# Editing a nanobody against a Gcp-like protein

The target is a Gcp-like domain-containing protein from the Parcubacteria group: MTLIIDLSKPEPKLVLKDGRKETASHSWAGLYQLSETLILEIDKFLKKNKLGLDDIGKIKVIASKESMVSTRIAKTVALGLKAKI

The starting binder is a nanobody (VHH): QVQLQESGGGLVQAGGSLRLSCTVSGRTYLLYSHGWFRQAAGKGREFVAAMASSDGSTYHTDSVKGRFTISKDSAKNTMYLQMNSLKPEDTAVYYCAHRSTAEPPLRVSDYDNWGQGTQVTVSS

This is the structural model for those sequences.
């Protein structure tokens, strides 16, 4: 499955895709608090969908137009998760 | 399911040391906790020590503070319980436990997965 971290909207959004099919999504008010929220929200999102990190084959980040810092945090988190996949 | 296998138990004299190992396999969670519990003959399981995966914070029950140390080797997916200055009252079956939460719970009922246990016997 693919995990998408979408920062292109005012609220950060997590999306799960199975191929091209979106199977779940989740948004929260935390664009400027990603260093504190992103790991927790990803963990909760995967568990709510009965997935482990071992079910994720690909991780994508869609950059924020508003915050380069938030985009860098998300890319750093995504790199860390990819190393564990 | 997360699968757990304990090893390293045995018979040891009072004042001695043992290191227990818990190898973790199966599902991989982003945030999780490990715990060590023990059960003496005729008694319930009791909390010994725990570690959170998020920041490596550790917790120990008062009777083992300064003597037991929980640690991990992430490369080997292995948790350890180093037991020093062992006493006869430490005699028990020691269990490794896993929970998919960020903060480690201290209660037996809060853990999802358990190993089969390893016997530690401390003689006088």
């Amino acid at each position: 499955m693919t995990l998408i971290i979408d920062l292109s909207k005012p609220e950060p959004k997590l999306v799960l895709k199975d191929g091209r099919k979106e199977t779940a999504s989740h948004s929260w008010a935390g664009l400027y608090q990603l260093s504190e929220t992103l790991i927790l929200e990803i963990d909760k999102f995967l568990k709510k969908n009965k997935l482990g990190l071992d079910d994720i084959g690909k991780i994508k980040v869609i950059a924020s137009k508003e915050s380069m810092v938030s985009t860098r945090i998300a890319k750093t988190v995504a790199l860390g998760l990819k190393a564990k996949i | 399911q997360v699968q757990l296998q304990e090893s390293g138990g045995g018979l040891v004299q009072a004042g001695g040391s043992l290191r227990l190992s818990c190898t973790v396999s199966g599902r991989t969670y982003l945030l999780y906790s490990h715990g060590w519990f023990r059960q003496a003959a005729g008694k319930g399981r009791e909390f010994v020590a725990a570690m959170a995966s998020s920041d490596g914070s550790t917790y120990h029950t008062d009777s083992v503070k300064g003597r037991f140390t929980i640690s991990k080797d992430s490369a080997k997916n292995t948790m350890y319980l180093q037991m020093n200055s062992l006493k006869p009252e430490d005699t028990a079956v020691y269990y490794c436990a896993h929970r998919s939460t960020a903060e480690p719970p201290l209660r037996v009922s809060d853990y999802d997965n358990w190993g089969q246990g390893t016997q530690v016997t401390v003689s006088s």

The target site combines a helical face (Ile39, Leu40, Ile42, Asp43, Leu46, Lys47), a loop (Lys50, Leu51, Gly52) and further helical residues (Leu53, Asp54, Asp55, Leu81, Lys84). The binder residues discussed are 27–31 in CDR1 and 99–104 in CDR3; all others named belong to the target. Numbering is sequential along each chain, not by an antibody scheme.

All structures and binding verdicts here come from computation, not measurement. Each candidate is compared with the reference, the best design so far, and its edits carry forward only if it takes that place.

## 1. Y29K + L31F

Which direction does predicted binding move with Y29K + L31F? Sharply downward. In the reference, Tyr29 rests against target Lys47, while Leu31 packs on Ile39 and Asp43 and hydrogen-bonds through its backbone to Asp43 and Lys47. The candidate has no reliable pose. Lysine may repel Lys47, or phenylalanine may crowd the helix.

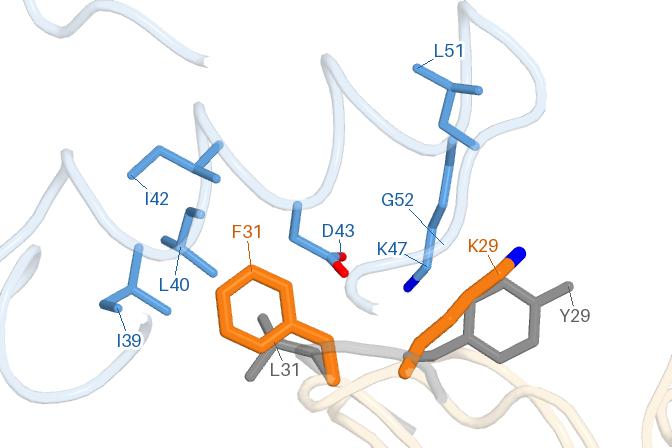
Y29K + L31F overlaid on the reference pose near Ile39, Asp43 and Lys47, with old side chains gray, new ones orange and target residues blue. Throughout, dashed lines are the polar contacts of just the one model drawn; only those that persist from model to model count as bonds in the text.

## 2. T28N + L30K

Does T28N + L30K make the binder stick better in the model? No, much worse, and its placement becomes uncertain. Thr28 uses its backbone to hydrogen-bond with target Leu53 and Asp54. Leu30 sits against Ile39, Ile42, Asp43 and Leu81, a mostly nonpolar patch where a lysine's charge is probably costly.

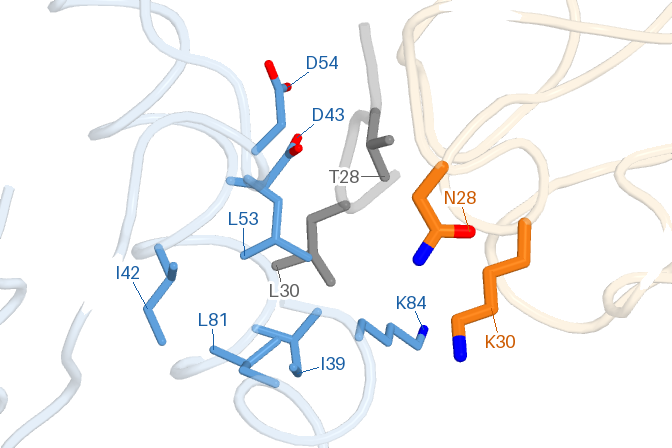
T28N + L30K overlaid on the reference pose near Ile42, Leu53, Asp54 and Leu81.

## 3. R27N + L31K

Does R27N + L31K strengthen or weaken the predicted complex? It weakens it greatly. Arg27 forms a salt bridge with target Asp55 and a hydrogen bond to the Lys50 backbone. Short, neutral asparagine cannot make that bridge, and Lys31 would bring positive charge near Lys47. Either could explain why no pose is dependable.

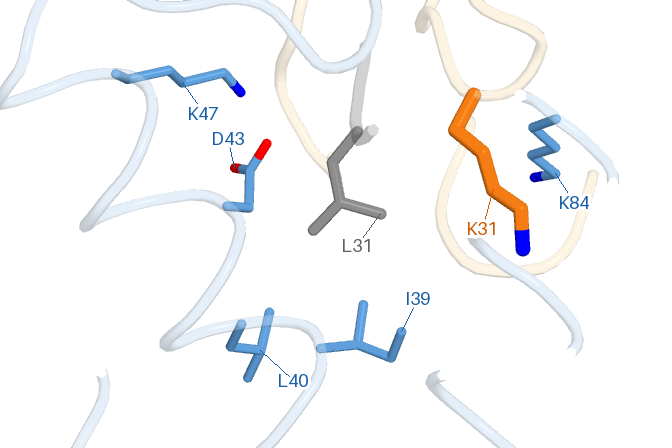
L31K overlaid on the reference pose near Ile39, Asp43 and Lys47.

## 4. S100A + T101G

What is the expected binding outcome of S100A + T101G? Probably much diminished binding, with no settled pose. In CDR3, Ser100 hydrogen-bonds to target Lys47 through its backbone, and Thr101 only grazes that lysine. Alanine keeps the backbone group, so the contacts explain little; glycine may make the loop too flexible.

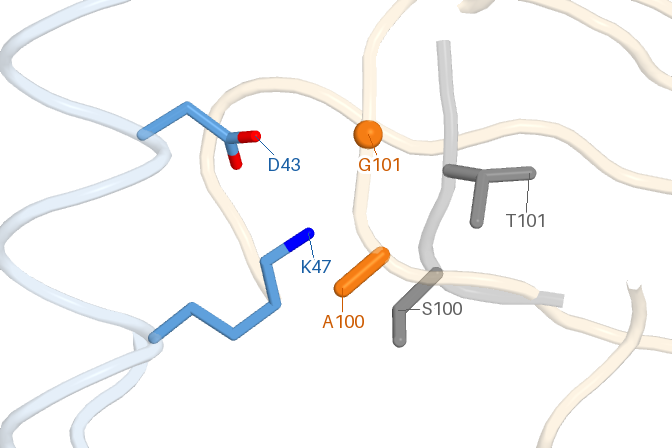
S100A + T101G beside target Asp43 and Lys47.

## 5. R27Y + S100T

Which way does modelled binding go with R27Y + S100T? Far down, and the binder cannot be placed reliably. Tyrosine offers a hydroxyl but no positive charge for target Asp55. Threonine adds a branch beside the backbone bond to Lys47. Losing the salt bridge is plausible as the cause, though unproven.

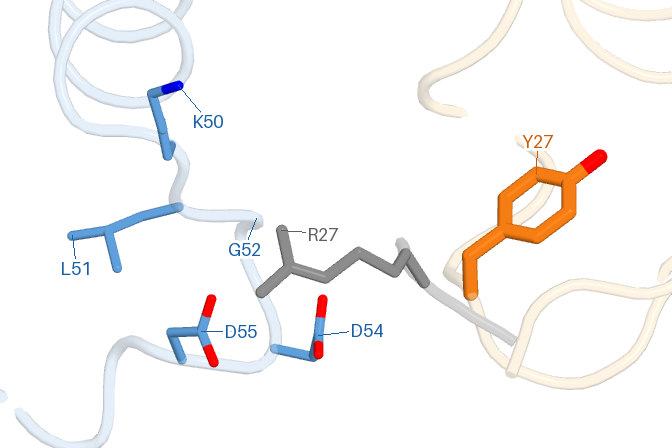
R27Y overlaid on the reference pose near Lys50 and Asp55.

## 6. S100G + P104V

Is the binder predicted to hold on better with S100G + P104V? No, binding stays roughly where it was, and the reference stands. Gly100 keeps the backbone bond to target Lys47, suggesting that the serine hydroxyl is dispensable. Neither proline nor valine at 104 touches the target consistently.

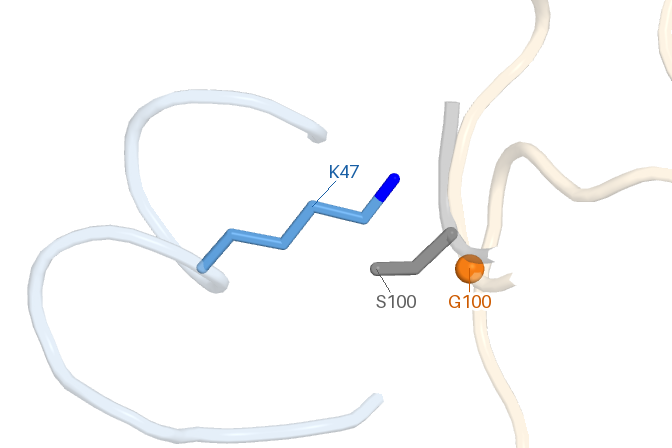
S100G beside target Lys47.

## 7. Y29L + L31D

Does Y29L + L31D tighten or loosen the modelled complex? It loosens it severely, leaving no trustworthy pose. Leucine replaces the broad ring that lies against target Lys47. Aspartate replaces the nonpolar contact with Ile39 and would put negative charge beside Asp43, which probably repels it.

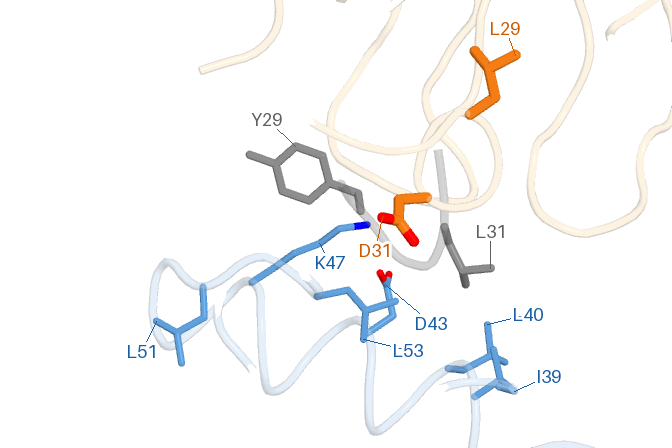
Y29L + L31D overlaid on the reference pose near Ile39, Asp43 and Lys47.

## 8. S100A + T101E

What should we expect from S100A + T101E? Probably improved binding, and this candidate becomes the reference. Ala100 retains the backbone bond to target Lys47, which Glu101 only brushes. Candidate 4 also has Ala100, so glutamate is favored over glycine at 101. With no salt bridge appearing, the contacts leave the gain unexplained.

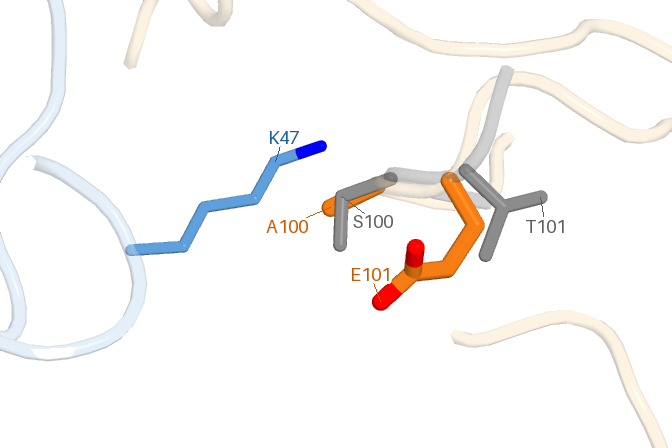
S100A + T101E beside target Lys47.

## 9. R27A + E101D

Where does R27A + E101D take predicted binding? Steeply downward, with no convincing pose. Alanine gives up the arginine side chain that reaches target Asp55 and the Lys50 backbone, and that now also lies against Gly52. Aspartate merely shortens a peripheral side chain, so Arg27 is the likelier loss.

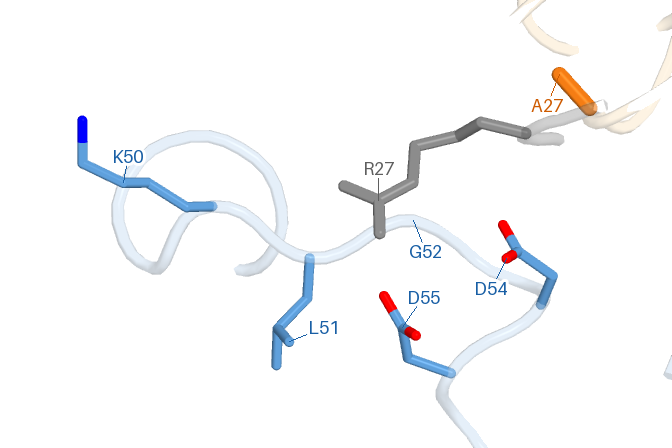
R27A overlaid on the reference pose near Lys50, Gly52 and Asp55.

## 10. L31M + A100I

Does L31M + A100I improve the predicted grip? No, it makes binding worse, though the binder stays docked. Both positions keep their backbone bonds. Leu31 packs on target Ile39, Leu40 and Asp43, whereas Met31 loses Ile39, and the Gly52 contact passes from Arg27 to Tyr29. Branched leucine may fit this helix better, although Ile100 could share the blame.

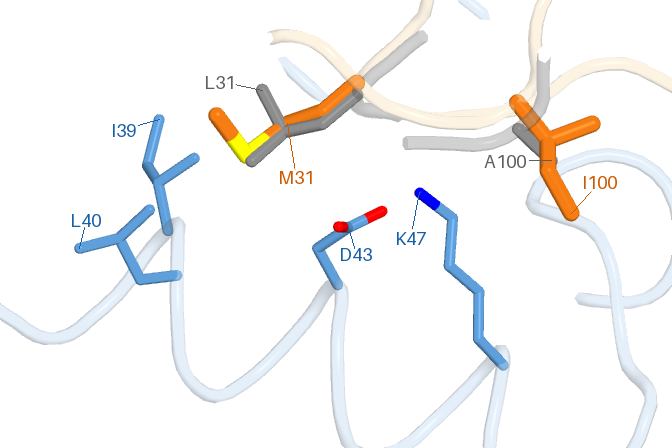
L31M + A100I beside target Ile39, Leu40, Asp43 and Lys47.

## 11. R27L + T28I

Is the computed complex stronger or weaker with R27L + T28I? Much weaker, and its geometry is unresolved. Leucine can supply neither the salt bridge to target Asp55 nor the side-chain bond to Lys50. Isoleucine keeps threonine's branching beside Asp54 but drops its hydroxyl; this pair cannot show that edit's own effect.

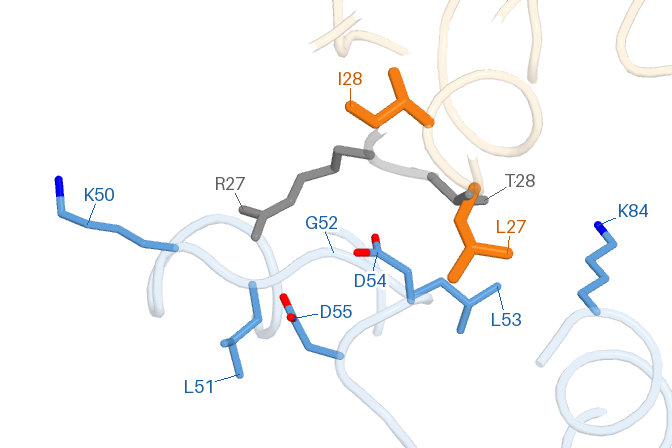
R27L + T28I overlaid on the reference pose near Lys50, Leu53, Asp54 and Asp55.

## 12. L30D + L31Y

What is the likely result of L30D + L31Y? Greatly reduced binding is predicted, without a reliable pose. Both leucines that cover the target helix are gone. Asp30 would face the nonpolar Ile42 and Leu81 and the like-charged Asp43, while Tyr31 may be too bulky beside Ile39 and Leu40.

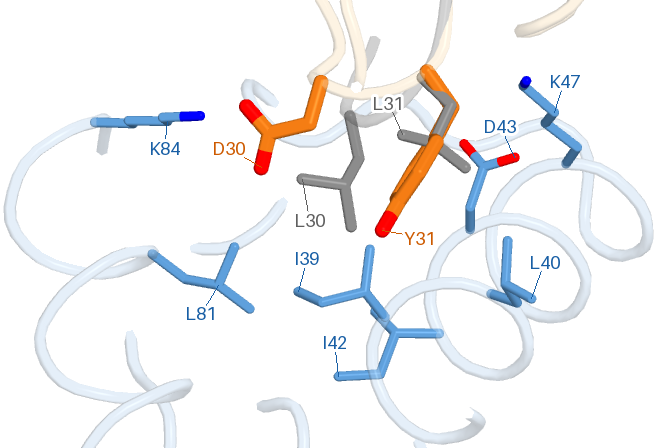
L30D + L31Y overlaid on the reference pose near Ile39, Ile42, Asp43 and Leu81.

## 13. Y29H + E101D

In which direction does Y29H + E101D shift predicted binding? Well downward, with the docking left uncertain. Histidine's smaller, more polar ring may cover target Lys47 less well than tyrosine's. However, Asp101 also appears in candidate 9, so it cannot be dismissed as harmless.

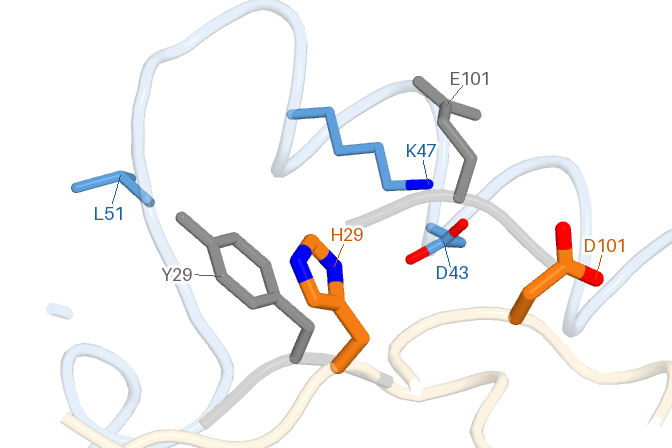
Y29H + E101D beside target Asp43, Lys47 and Leu51.

## 14. T28V + L31E

Would T28V + L31E help the modelled binder stick? No, it does far worse and finds no clear pose. Valine resembles threonine in shape and keeps the backbone groups that meet target Leu53 and Asp54. Glutamate is the stronger suspect, since it swaps nonpolar packing for an acid beside Asp43.

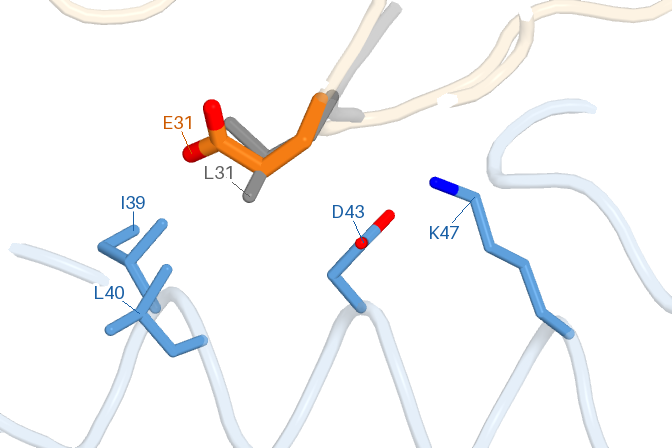
L31E beside target Ile39, Leu40, Asp43 and Lys47.

## 15. R27K + L30T

Does R27K + L30T reinforce or weaken the predicted complex? It weakens it heavily, and no pose is credible. Lysine keeps the charge but lacks arginine's broad guanidinium group, which may be needed to engage target Asp55 and Lys50 together. Smaller, polar threonine probably covers Ile42 and Leu81 poorly.

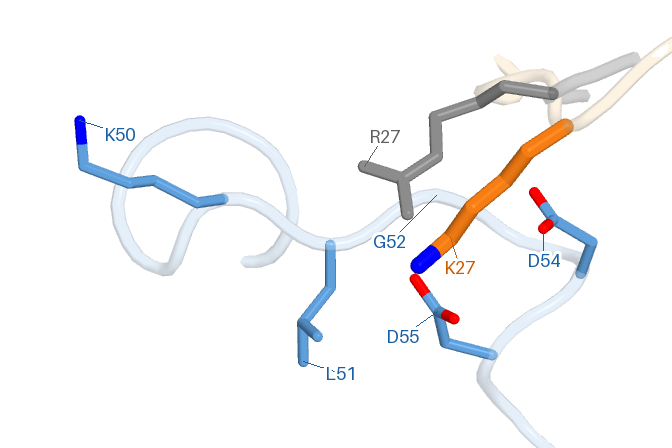
R27K overlaid on the reference pose near Lys50 and Asp55.

## 16. T28I + L30I

What binding outcome is expected from T28I + L30I? Probably improved binding, making this the reference. Ile28 keeps the backbone bonds to target Leu53 and Asp54 and adds packing on Leu53. Ile30 retains Ile42, Asp43 and Leu81, trading Ile39 for Leu53. Covering Leu53 with nonpolar side chains plausibly helps, though neither edit is isolated. The result also points to R27L as the trouble in candidate 11.

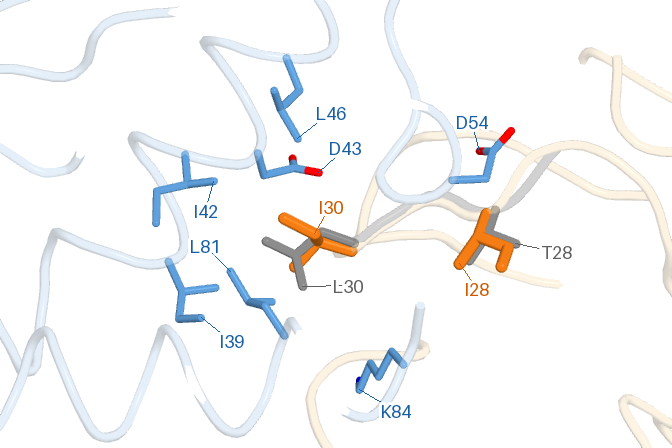
T28I + L30I beside target Ile42, Asp43, Asp54 and Leu81.

## 17. R99S + E101R

Which way does computed binding move with R99S + E101R? Upward, and both edits enter the reference. Neither arginine nor serine at 99 makes a lasting target contact, and Arg101 loses glutamate's faint touch on Lys47. Contacts do not explain this gain. Since the charge at 101 reverses, attraction to Lys47 seems unnecessary there.

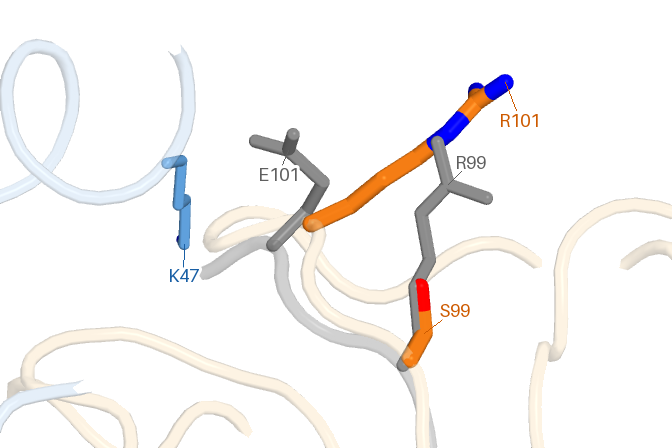
R99S + E101R shown with target Lys47.

## 18. I30F + A100S

Does I30F + A100S give better predicted attachment? No, it is far worse, with no dependable placement. Ile30 nestles among target Ile42, Asp43, Leu53 and Leu81, where a rigid ring may not fit. Serine at 100 supports the Lys47 backbone bond in the starting design, making phenylalanine the more likely cause.

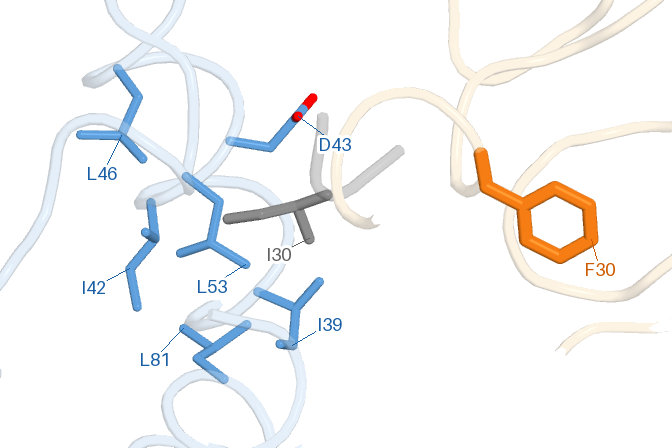
I30F overlaid on the reference pose near Ile42, Leu53 and Leu81.

## 19. I28L + Y29R

Does I28L + Y29R strengthen or weaken the modelled complex? It weakens it greatly, although a pose remains. Leu28 keeps isoleucine's contacts and also reaches target Lys84. Arg29 hardly meets Lys47, against which tyrosine packs. Lost packing and like-charge repulsion at 29 are the most plausible explanation.

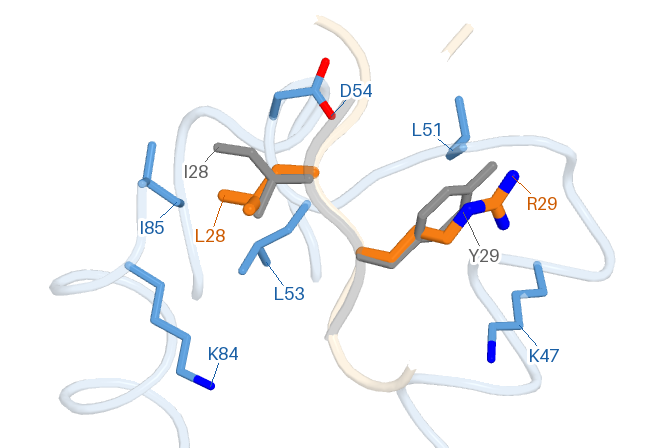
I28L + Y29R overlaid on the reference pose near Lys47, Leu53, Asp54 and Lys84.

## What the target wants from a binder

Candidate 17 is the best overall, differing from the start by T28I + L30I + R99S + S100A + T101R. It is predicted to bind far better than the starting design, with moderate confidence in the interface.

Its sequence is: QVQLQESGGGLVQAGGSLRLSCTVSGRIYILYSHGWFRQAAGKGREFVAAMASSDGSTYHTDSVKGRFTISKDSAKNTMYLQMNSLKPEDTAVYYCAHSARAEPPLRVSDYDNWGQGTQVTVSS

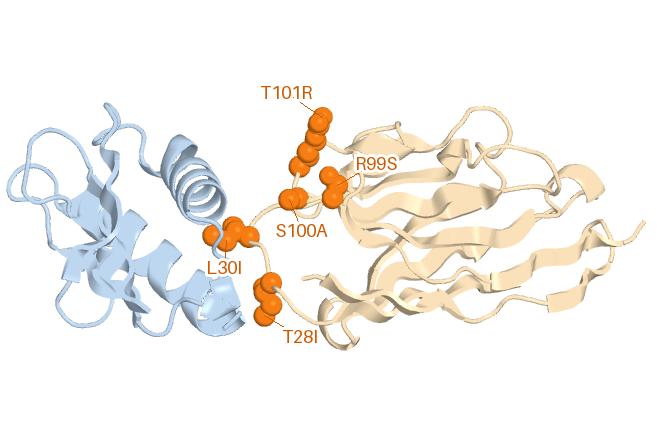
The final complex, with the target pale blue, the binder pale orange and side chains that differ from the start as orange spheres.

Because edits come in pairs, preferences at single positions are inferences. The predictions favor an interface carried by CDR1. Arginine at 27 suits target Asp55 and the Lys50–Gly52 loop, and tyrosine at 29 suits Lys47; every candidate replacing either falls sharply. Isoleucines at 28 and 30 cover Leu53, with Ile28 bonding through its backbone to Leu53 and Asp54, and Ile30 also meeting Ile42 and Leu81. Leucine at 31 fits against Ile39 while its backbone bonds to Asp43 and Lys47.

In CDR3, the predictions favor a small residue at 100, whose backbone engages Lys47. Position 101 accepts either glutamate or arginine, whereas candidates with glycine or aspartate there fare badly. The main things to avoid are charged or aromatic side chains at 30 and 31, positive charge at 29, and loss of Arg27.